# Replacements in an antibody Fv against a putative pterin-4-alpha-carbinolamine dehydratase

The target was a putative pterin-4-alpha-carbinolamine dehydratase. Its modelled site comprised a helix near the N-terminus, the loops and strands that follow it, and part of the C-terminal helix.

Target sequence: MSLADNKCIPCRGGVPPLTESQAMNLLGQLDSSWELTNSATHLQRSYLFKNFVHAMDFANKLADVAEEEGHHPELHIGWGKCTVDLWTHKINGLTESDFFLAAKSDRVLEIVRSATEGIQP

Starting Fv: VH: EVQLVQSGAEVKKPGSSVKVSCKASGGIFSDYAISWVRQAPGQGLEWMGVISPFVDRTDYAQKFQGRVTITADESTSTAYMELSSLRSEDTAVYYCARGWEPGSTGDLYYWGQGTLVTVSS VL: NFMLTQPHSVSESPGKTVTISCTRSSGRIGYGPVQWYQQRPGSAPTTVIYRNSNRPSGVPDRFSGSIDSSSNSASLTISGLKTEDEADYYCQSRKPSSNALVFGGGTKLTVL

Computed backbone of the complex, before any changes:
């Protein structure tokens, strides 16, 4: 079962964040473009695009997924780039839901690519 | 099943250009980033740049900016790397390589066989 | 901006175990996943470890990858060394917030 197949679960306060070791284990299950940042308290990927409009289209589609899951990234959008920054605010660190949303974010890229180019041989 | 097949060895004079091809099979060509990496005799691997057809983007290492052009022809599933203003220091084996997953830019899981480019006066 | 530093060469006898290090100069090793490539003489590189510690199908289980946070290094460990393991080995990770890749300098493994 892929990480993207899991439902994001609201954080119950008082639960400790994932340790560096636990976060690295989950990182090894994500696309190699993902990385840990801020002493393993954040999970981040920068998606690169041709232009600003493509970056915004990705961001808007990711927003739909985040609303459905009840778990939201912080997004930094510039010309040809959308950086997805994930952490769980309540514990100021990482939970499994951050990794689930990261995997779902990668699926949004597939959807954007398919809608733009159609089905390729 | 995934194969990256490159064009044959070339001998070039200083000041000329070379264009190396990389025909990819296995999966949908436009789903994957193709990087170019070179290796001078007795030296290590050096990343030159990448084309990401799925988001219509090309990125180059600063060292090669202005001399390298990476393109792709989706109809023939072929990526190209052209290096201009050749110098003897450009003598190297040039590799194309592809990431493991669609959209991945963090790894070079599959490699072409390499193309020797010799620049001699 | 960072460098990945590997020993220039290592050697060990058949049947023994060798560890090849890959030390990151700034930032944390493994936070961007580390790949390991094997390059036999005259051949293209092939992947032996991806995403810090995963082994591709067809790579013997005597190859393993690990991360040591205290030394800020990744390691490729090869147990039960065979003469066919004699090759150059490269670590690699991605430059943060870009598509650019960084390779280690490479390690020549000699099996005596």

All structures and the effects of all replacements were computed rather than measured. Binder residues carry the prefix VH or VL, and unprefixed residues belong to the target. Numbering is sequential along each chain and follows no antibody scheme. Each mutant was built on the running best, initially the starting Fv, and compared with it.

## VH D56E, VH G106Y and VL Y31M

The mutant combining VH D56E, VH G106Y and VL Y31M was predicted to bind far more weakly than the running best and was dropped. Originally, VH D56 formed a salt bridge with K50, VH G106 lay beside S32 and S33, and VL Y31 hydrogen-bonded to E20 while resting against M24, L36, S39 and A40. The mutant could not be placed reliably on the target. Crowding at VH 106 and loss of the VL 31 ring were both plausible causes.

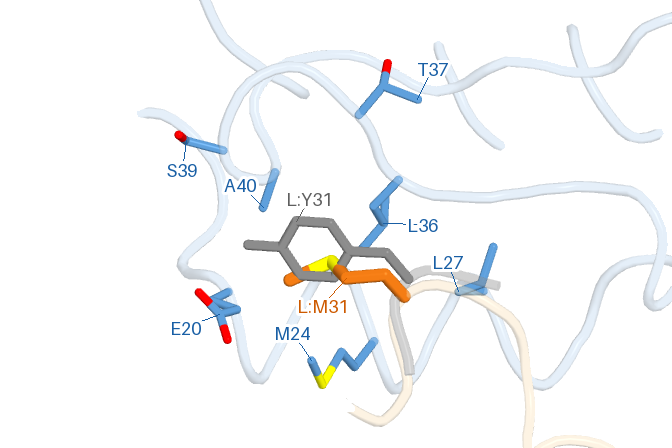
VL Y31M is shown with the old side chain gray, the new one orange, and target residues, including E20, M24 and L36, blue. Only one of the repeated predictions is pictured each time, with dashes for its possible hydrogen bonds; the text counts only contacts that most of the models share.

## VH W100L

With VH W100L, predicted binding improved, and the replacement was carried forward. Neither tryptophan nor leucine at this CDR-H3 position held a steady contact with the target. Elsewhere, VH V55 gained packing against L48, while hydrogen bonds from VH R57 to F49 and VH S104 to S32 disappeared. These shifts did not explain the gain.

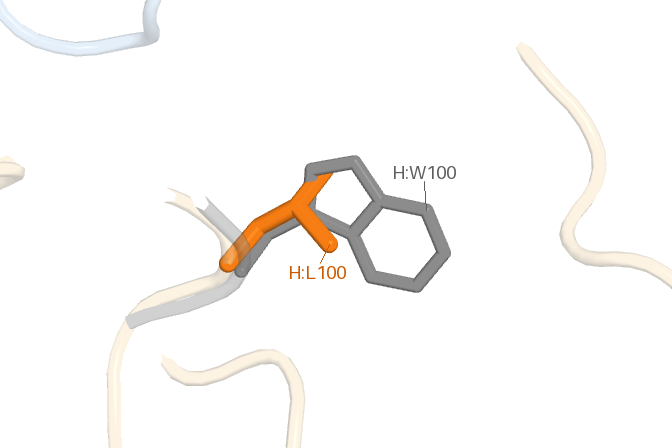
VH W100L is shown, with no target residue near enough to draw.

## VL G32N

The VL G32N mutant outperformed the running best in the prediction and took its place. Glycine in CDR-L1 had only grazed E35, whereas asparagine hydrogen-bonded to it. The VL S97 backbone also bonded to E35, and VH S104 regained its bond to S32. The amide probably helped by offering a donor to this acidic strand residue.

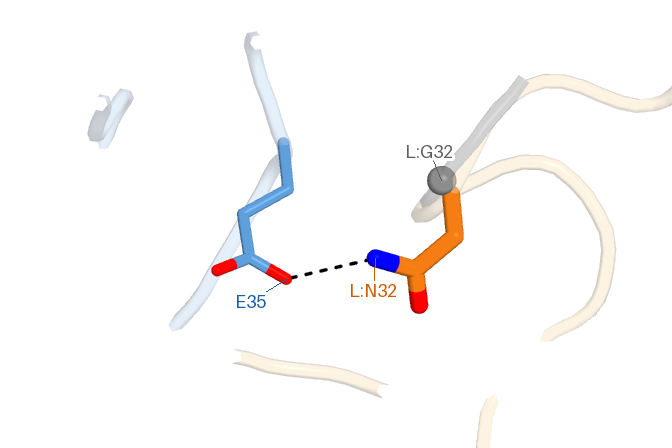
VL G32N is shown with target E35.

## VL R28Y

When VL R28Y was introduced, the modelled complex was weaker, so arginine stayed. It had lightly touched E20 from CDR-L1. Tyrosine made no lasting contact, and the hydrogen bond from VL S69 to E20 was lost. A positive charge probably suited this acidic neighbor better than a neutral ring.

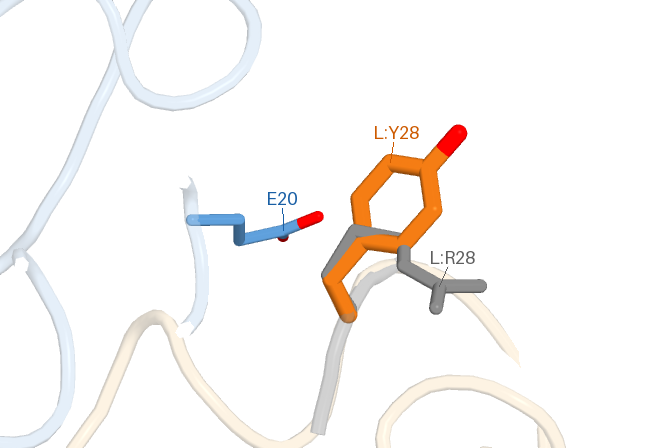
VL R28Y is shown with target E20.

## VH G106D, VL R94K and VL P96R

For the mutant carrying VH G106D, VL R94K and VL P96R, computed binding was far weaker, and none of the replacements was kept. The VH G106 backbone had bonded to S32. In CDR-L3, VL R94 had bonded to the S33 backbone and formed a salt bridge with E35, which VL P96 grazed. No dependable binding geometry emerged. An aspartate at VH 106 might have crowded the target loop or repelled D31, but its effect was not isolated.

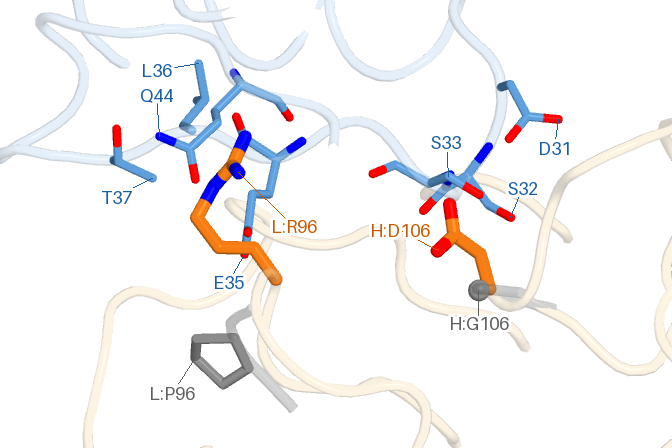
VH G106D and VL P96R are laid onto the earlier design's pose, with target residues including D31, S32, S33 and E35.

## VL K95Q

With VL K95Q, predicted binding was essentially unchanged, and the running best stood. Neither side chain engaged the target steadily from this CDR-L3 position. Added packing between VH D31 and R113 brought no evident benefit.

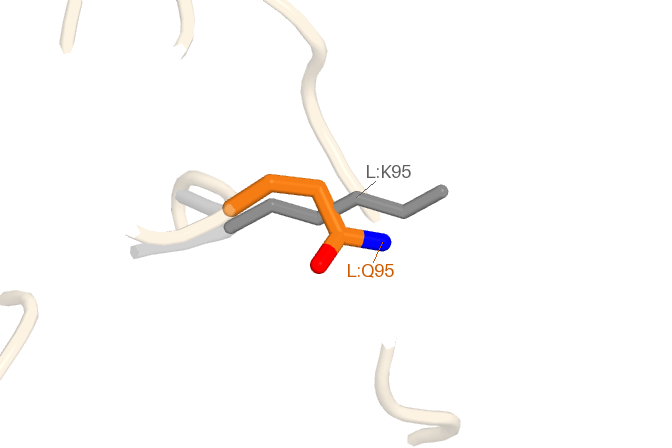
VL K95Q is shown, with no target residue within drawing distance.

## VL A100Y

The VL A100Y mutant was predicted to perform like the running best and was not kept. Like alanine, the larger ring found no steady partner from CDR-L3, although VH S30 gained a hydrogen bond to E117 elsewhere.

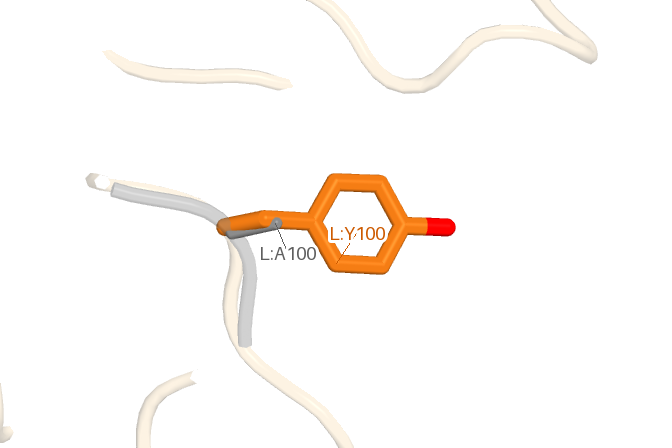
VL A100Y is shown, with no target residue close enough to include.

## VH I28T, VH V55A and VL Y31S

When VH I28T, VH V55A and VL Y31S were introduced, the complex was predicted to be about as tight, and the running best remained. VH 28 still brushed E117, and alanine at VH 55 still met L48 and F49. Serine at VL 31 gave up contacts with E20, S39 and A40, but kept the packing and backbone pairing with L36 and added a hydrogen bond to its backbone. That hold on L36 may have sufficed, although the replacements could have offset one another.

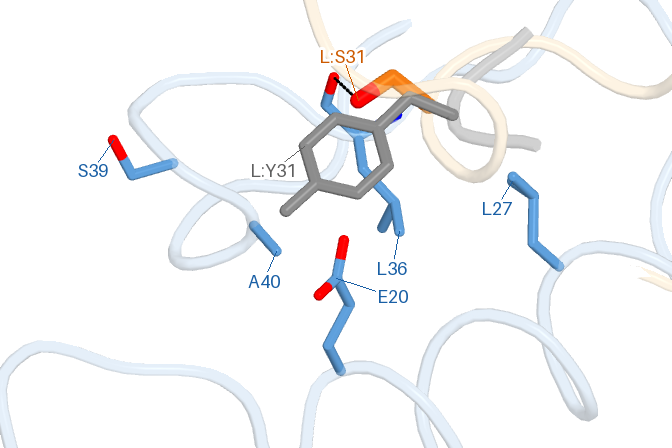
VL Y31S is shown with target E20, L27, L36, S39 and A40.

## VH F54Y

Predicted binding of the VH F54Y mutant was on par with that of the running best, so phenylalanine stayed. Both rings lay against R113 from CDR-H2, and the added hydroxyl made no new contact.

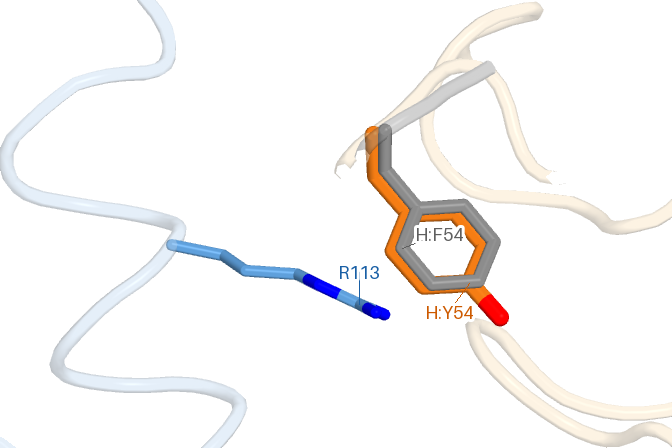
VH F54Y is shown with target R113.

## VL R51Y

With VL R51Y, computed binding deteriorated, and the mutant was dropped. The CDR-L2 arginine had hydrogen-bonded to the backbones of G28 and L30. Tyrosine kept the packing against G28, L30 and S32 and extended it to D31, but made neither bond. Extra surface contact apparently did not compensate for losing a donor to the backbone.

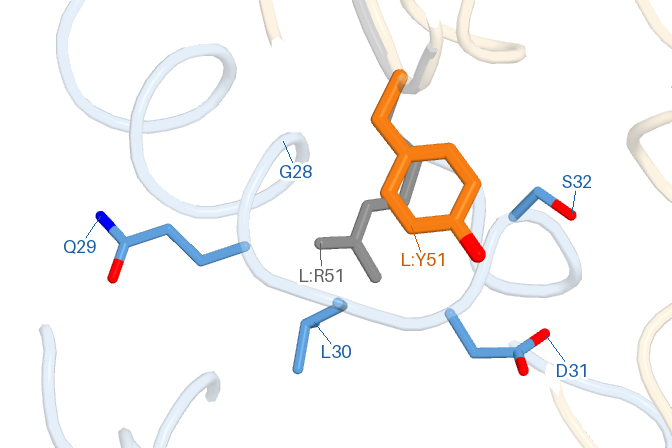
VL R51Y is shown with target residues G28 through S32.

## VH S30H, VH G106I and VL G30L

The mutant with VH S30H, VH G106I and VL G30L fell far short of the running best in the prediction and was discarded. VH S30 had only skimmed E117, and VL G30 had skimmed M24 and L27, while the VH G106 backbone had bonded to S32. The mutant's placement was too uncertain to assign contacts. As in the earlier large losses, VH G106 had been replaced, suggesting little room for a side chain there, though other replacements always accompanied it.

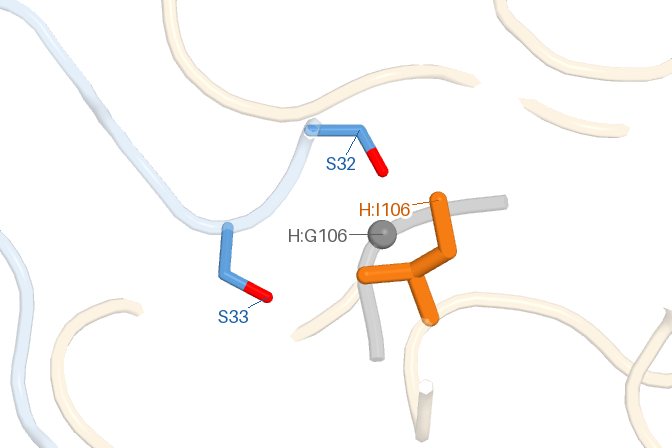
VH G106I is shown with target S32 and S33.

## VH V55A, VH G99P and VL K95Q

When VH V55A, VH G99P and VL K95Q were introduced, the modelled complex was tighter, and all three were carried forward. VH A55 preserved the packing against L48 and F49, while the other positions had no steady target contact before or after. VH D31 and VH P102 took over from VH F54 in packing against R113, and VH S104 gained a bond to S33, although VH G106 lost its bond to S32. Proline may have favored a useful CDR-H3 shape, since the other replacements had appeared in neutral mutants, but it was never tested alone.

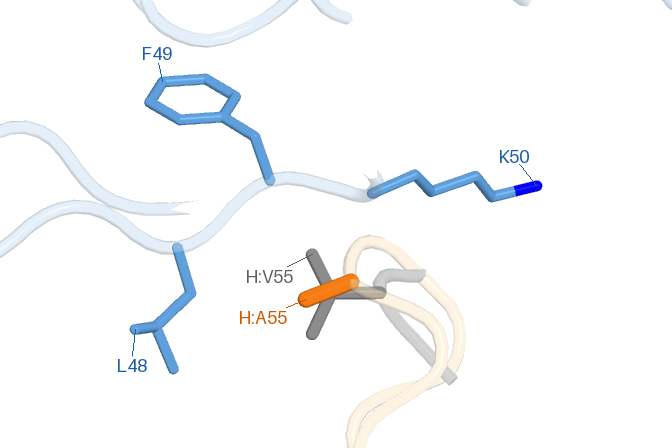
VH V55A is shown with target L48, F49 and K50.

## VL R94K

The VL R94K mutant's predicted binding matched that of the running best, and arginine was retained. Lysine lost the hydrogen bond to the S33 backbone and barely reached that residue. The returning bond between VH G106 and S32 may have compensated.

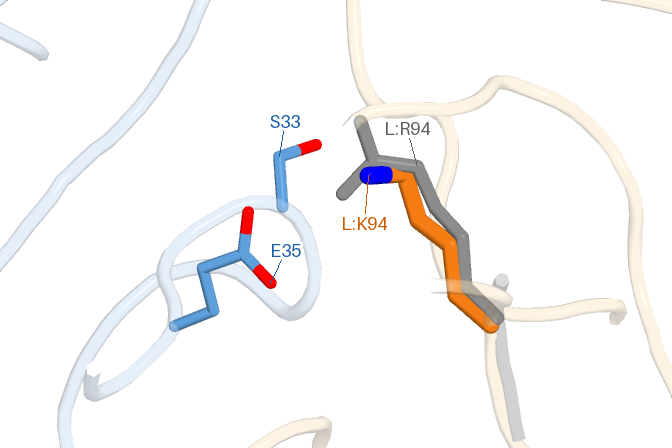
VL R94K is shown with target S33 and E35.

## VL R51N

With VL R51N, computed binding held about level, and the replacement was not adopted. Asparagine sat against G28 and S32 and, unlike tyrosine, preserved arginine's hydrogen bond to the L30 backbone. This suggested that the bond mattered more than the positive charge.

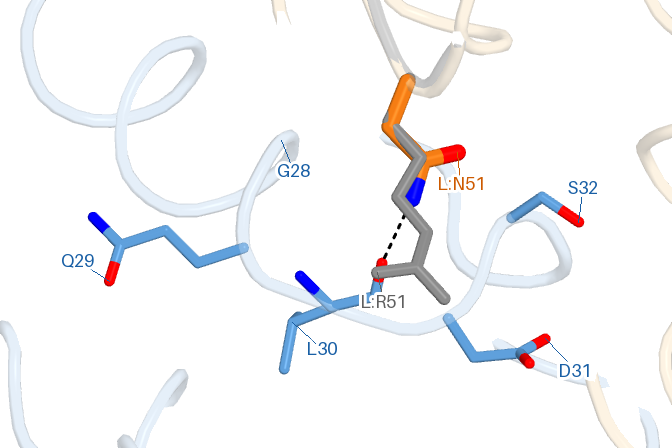
VL R51N is shown with target residues G28 through S32.

## VH P102E

The VH P102E mutant performed like the running best in the prediction and was set aside. Glutamate lost proline's packing against R113 and brought a like charge near E110. VH F54 resumed contact with R113, possibly offsetting these costs.

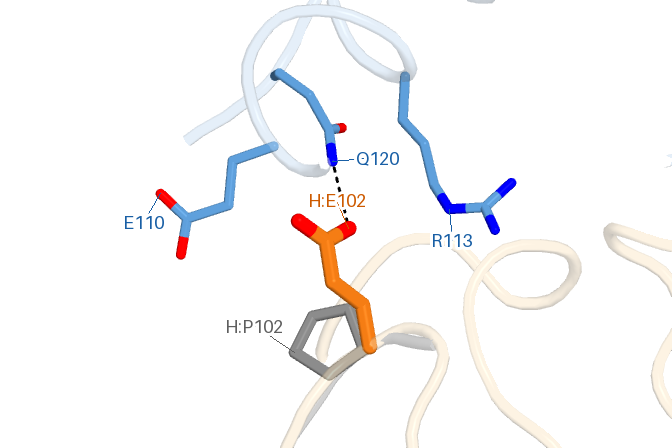
VH P102E is shown with target E110, R113 and Q120.

## VL P96N

When VL P96N was introduced, predicted affinity was little different, and proline stayed. Both residues only grazed E35. Elsewhere, VL N32 gained packing against E35, while VL R28 lost a salt bridge with E20.

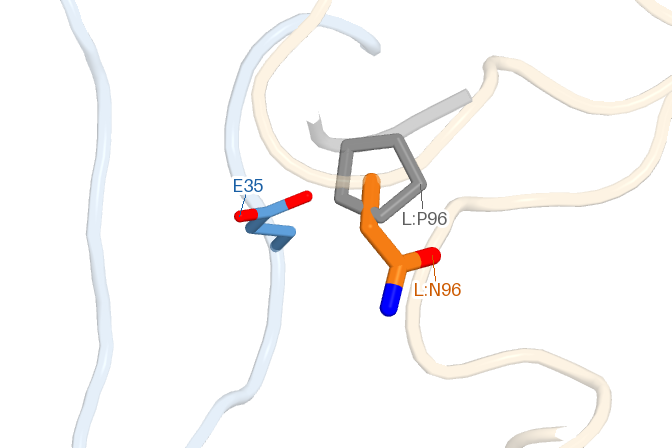
VL P96N is shown with target E35.

## VH A55G, VH G103A and VL I29R

The mutant combining VH A55G, VH G103A and VL I29R was predicted to bind more weakly than the running best and was dropped. Glycine at VH 55 lost the packing against L48 and F49, and neighboring VH D56 no longer rested on K50. VH A103 kept the backbone bond to R45, but adjacent VH S104 lost its bonds to S32 and S33. Arginine at VL 29 lay against S39, whereas isoleucine had brushed M24. Either the lost hydrophobic contact or the lost hydrogen bonds could have caused the decline.

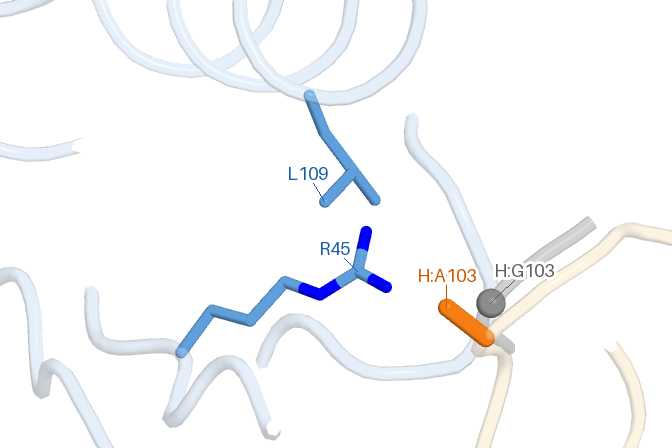
VH G103A is shown with target R45 and L109.

## The final design and what the target favored

The overall best design carried VH V55A, VH G99P, VH W100L, VL G32N and VL K95Q. It was predicted to bind far better than the starting Fv, and its interface was modelled with confidence.

Final Fv: VH: EVQLVQSGAEVKKPGSSVKVSCKASGGIFSDYAISWVRQAPGQGLEWMGVISPFADRTDYAQKFQGRVTITADESTSTAYMELSSLRSEDTAVYYCARPLEPGSTGDLYYWGQGTLVTVSS VL: NFMLTQPHSVSESPGKTVTISCTRSSGRIGYNPVQWYQQRPGSAPTTVIYRNSNRPSGVPDRFSGSIDSSSNSASLTISGLKTEDEADYYCQSRQPSSNALVFGGGTKLTVL

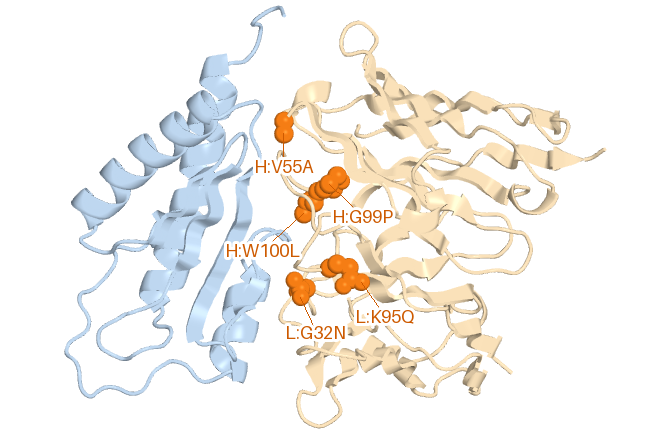
The final complex is shown with the target pale blue, the binder pale orange, and side chains that differ from the start as orange spheres.

The predictions favored a largely polar interface. In CDR-H3, the small polar residues VH S104, VH T105 and VH D107 hydrogen-bonded to the target loop from D31 to S33, and the VH G103 backbone bonded to R45. VH D31 supplied a negative charge for R113. The target's acidic residues were suited by arginine at VL 28, facing E20, and an amide at VL 32, facing E35. At VL 51, the predictions favored a donor that reached the L30 backbone, either arginine or asparagine.

Packing came from a small hydrophobic side chain at VH 55, alanine or valine, against L48 and F49, and from VL 31 against L36, where tyrosine or, in one combination, serine served. Leucine at VH 100, and possibly proline at VH 99, helped without steady target contact.

The predictions disfavored tyrosine at VL 28 and VL 51. With less certainty, because the evidence came from combined replacements, they also argued against removing the side chain at VH 55 or replacing the glycine at VH 106.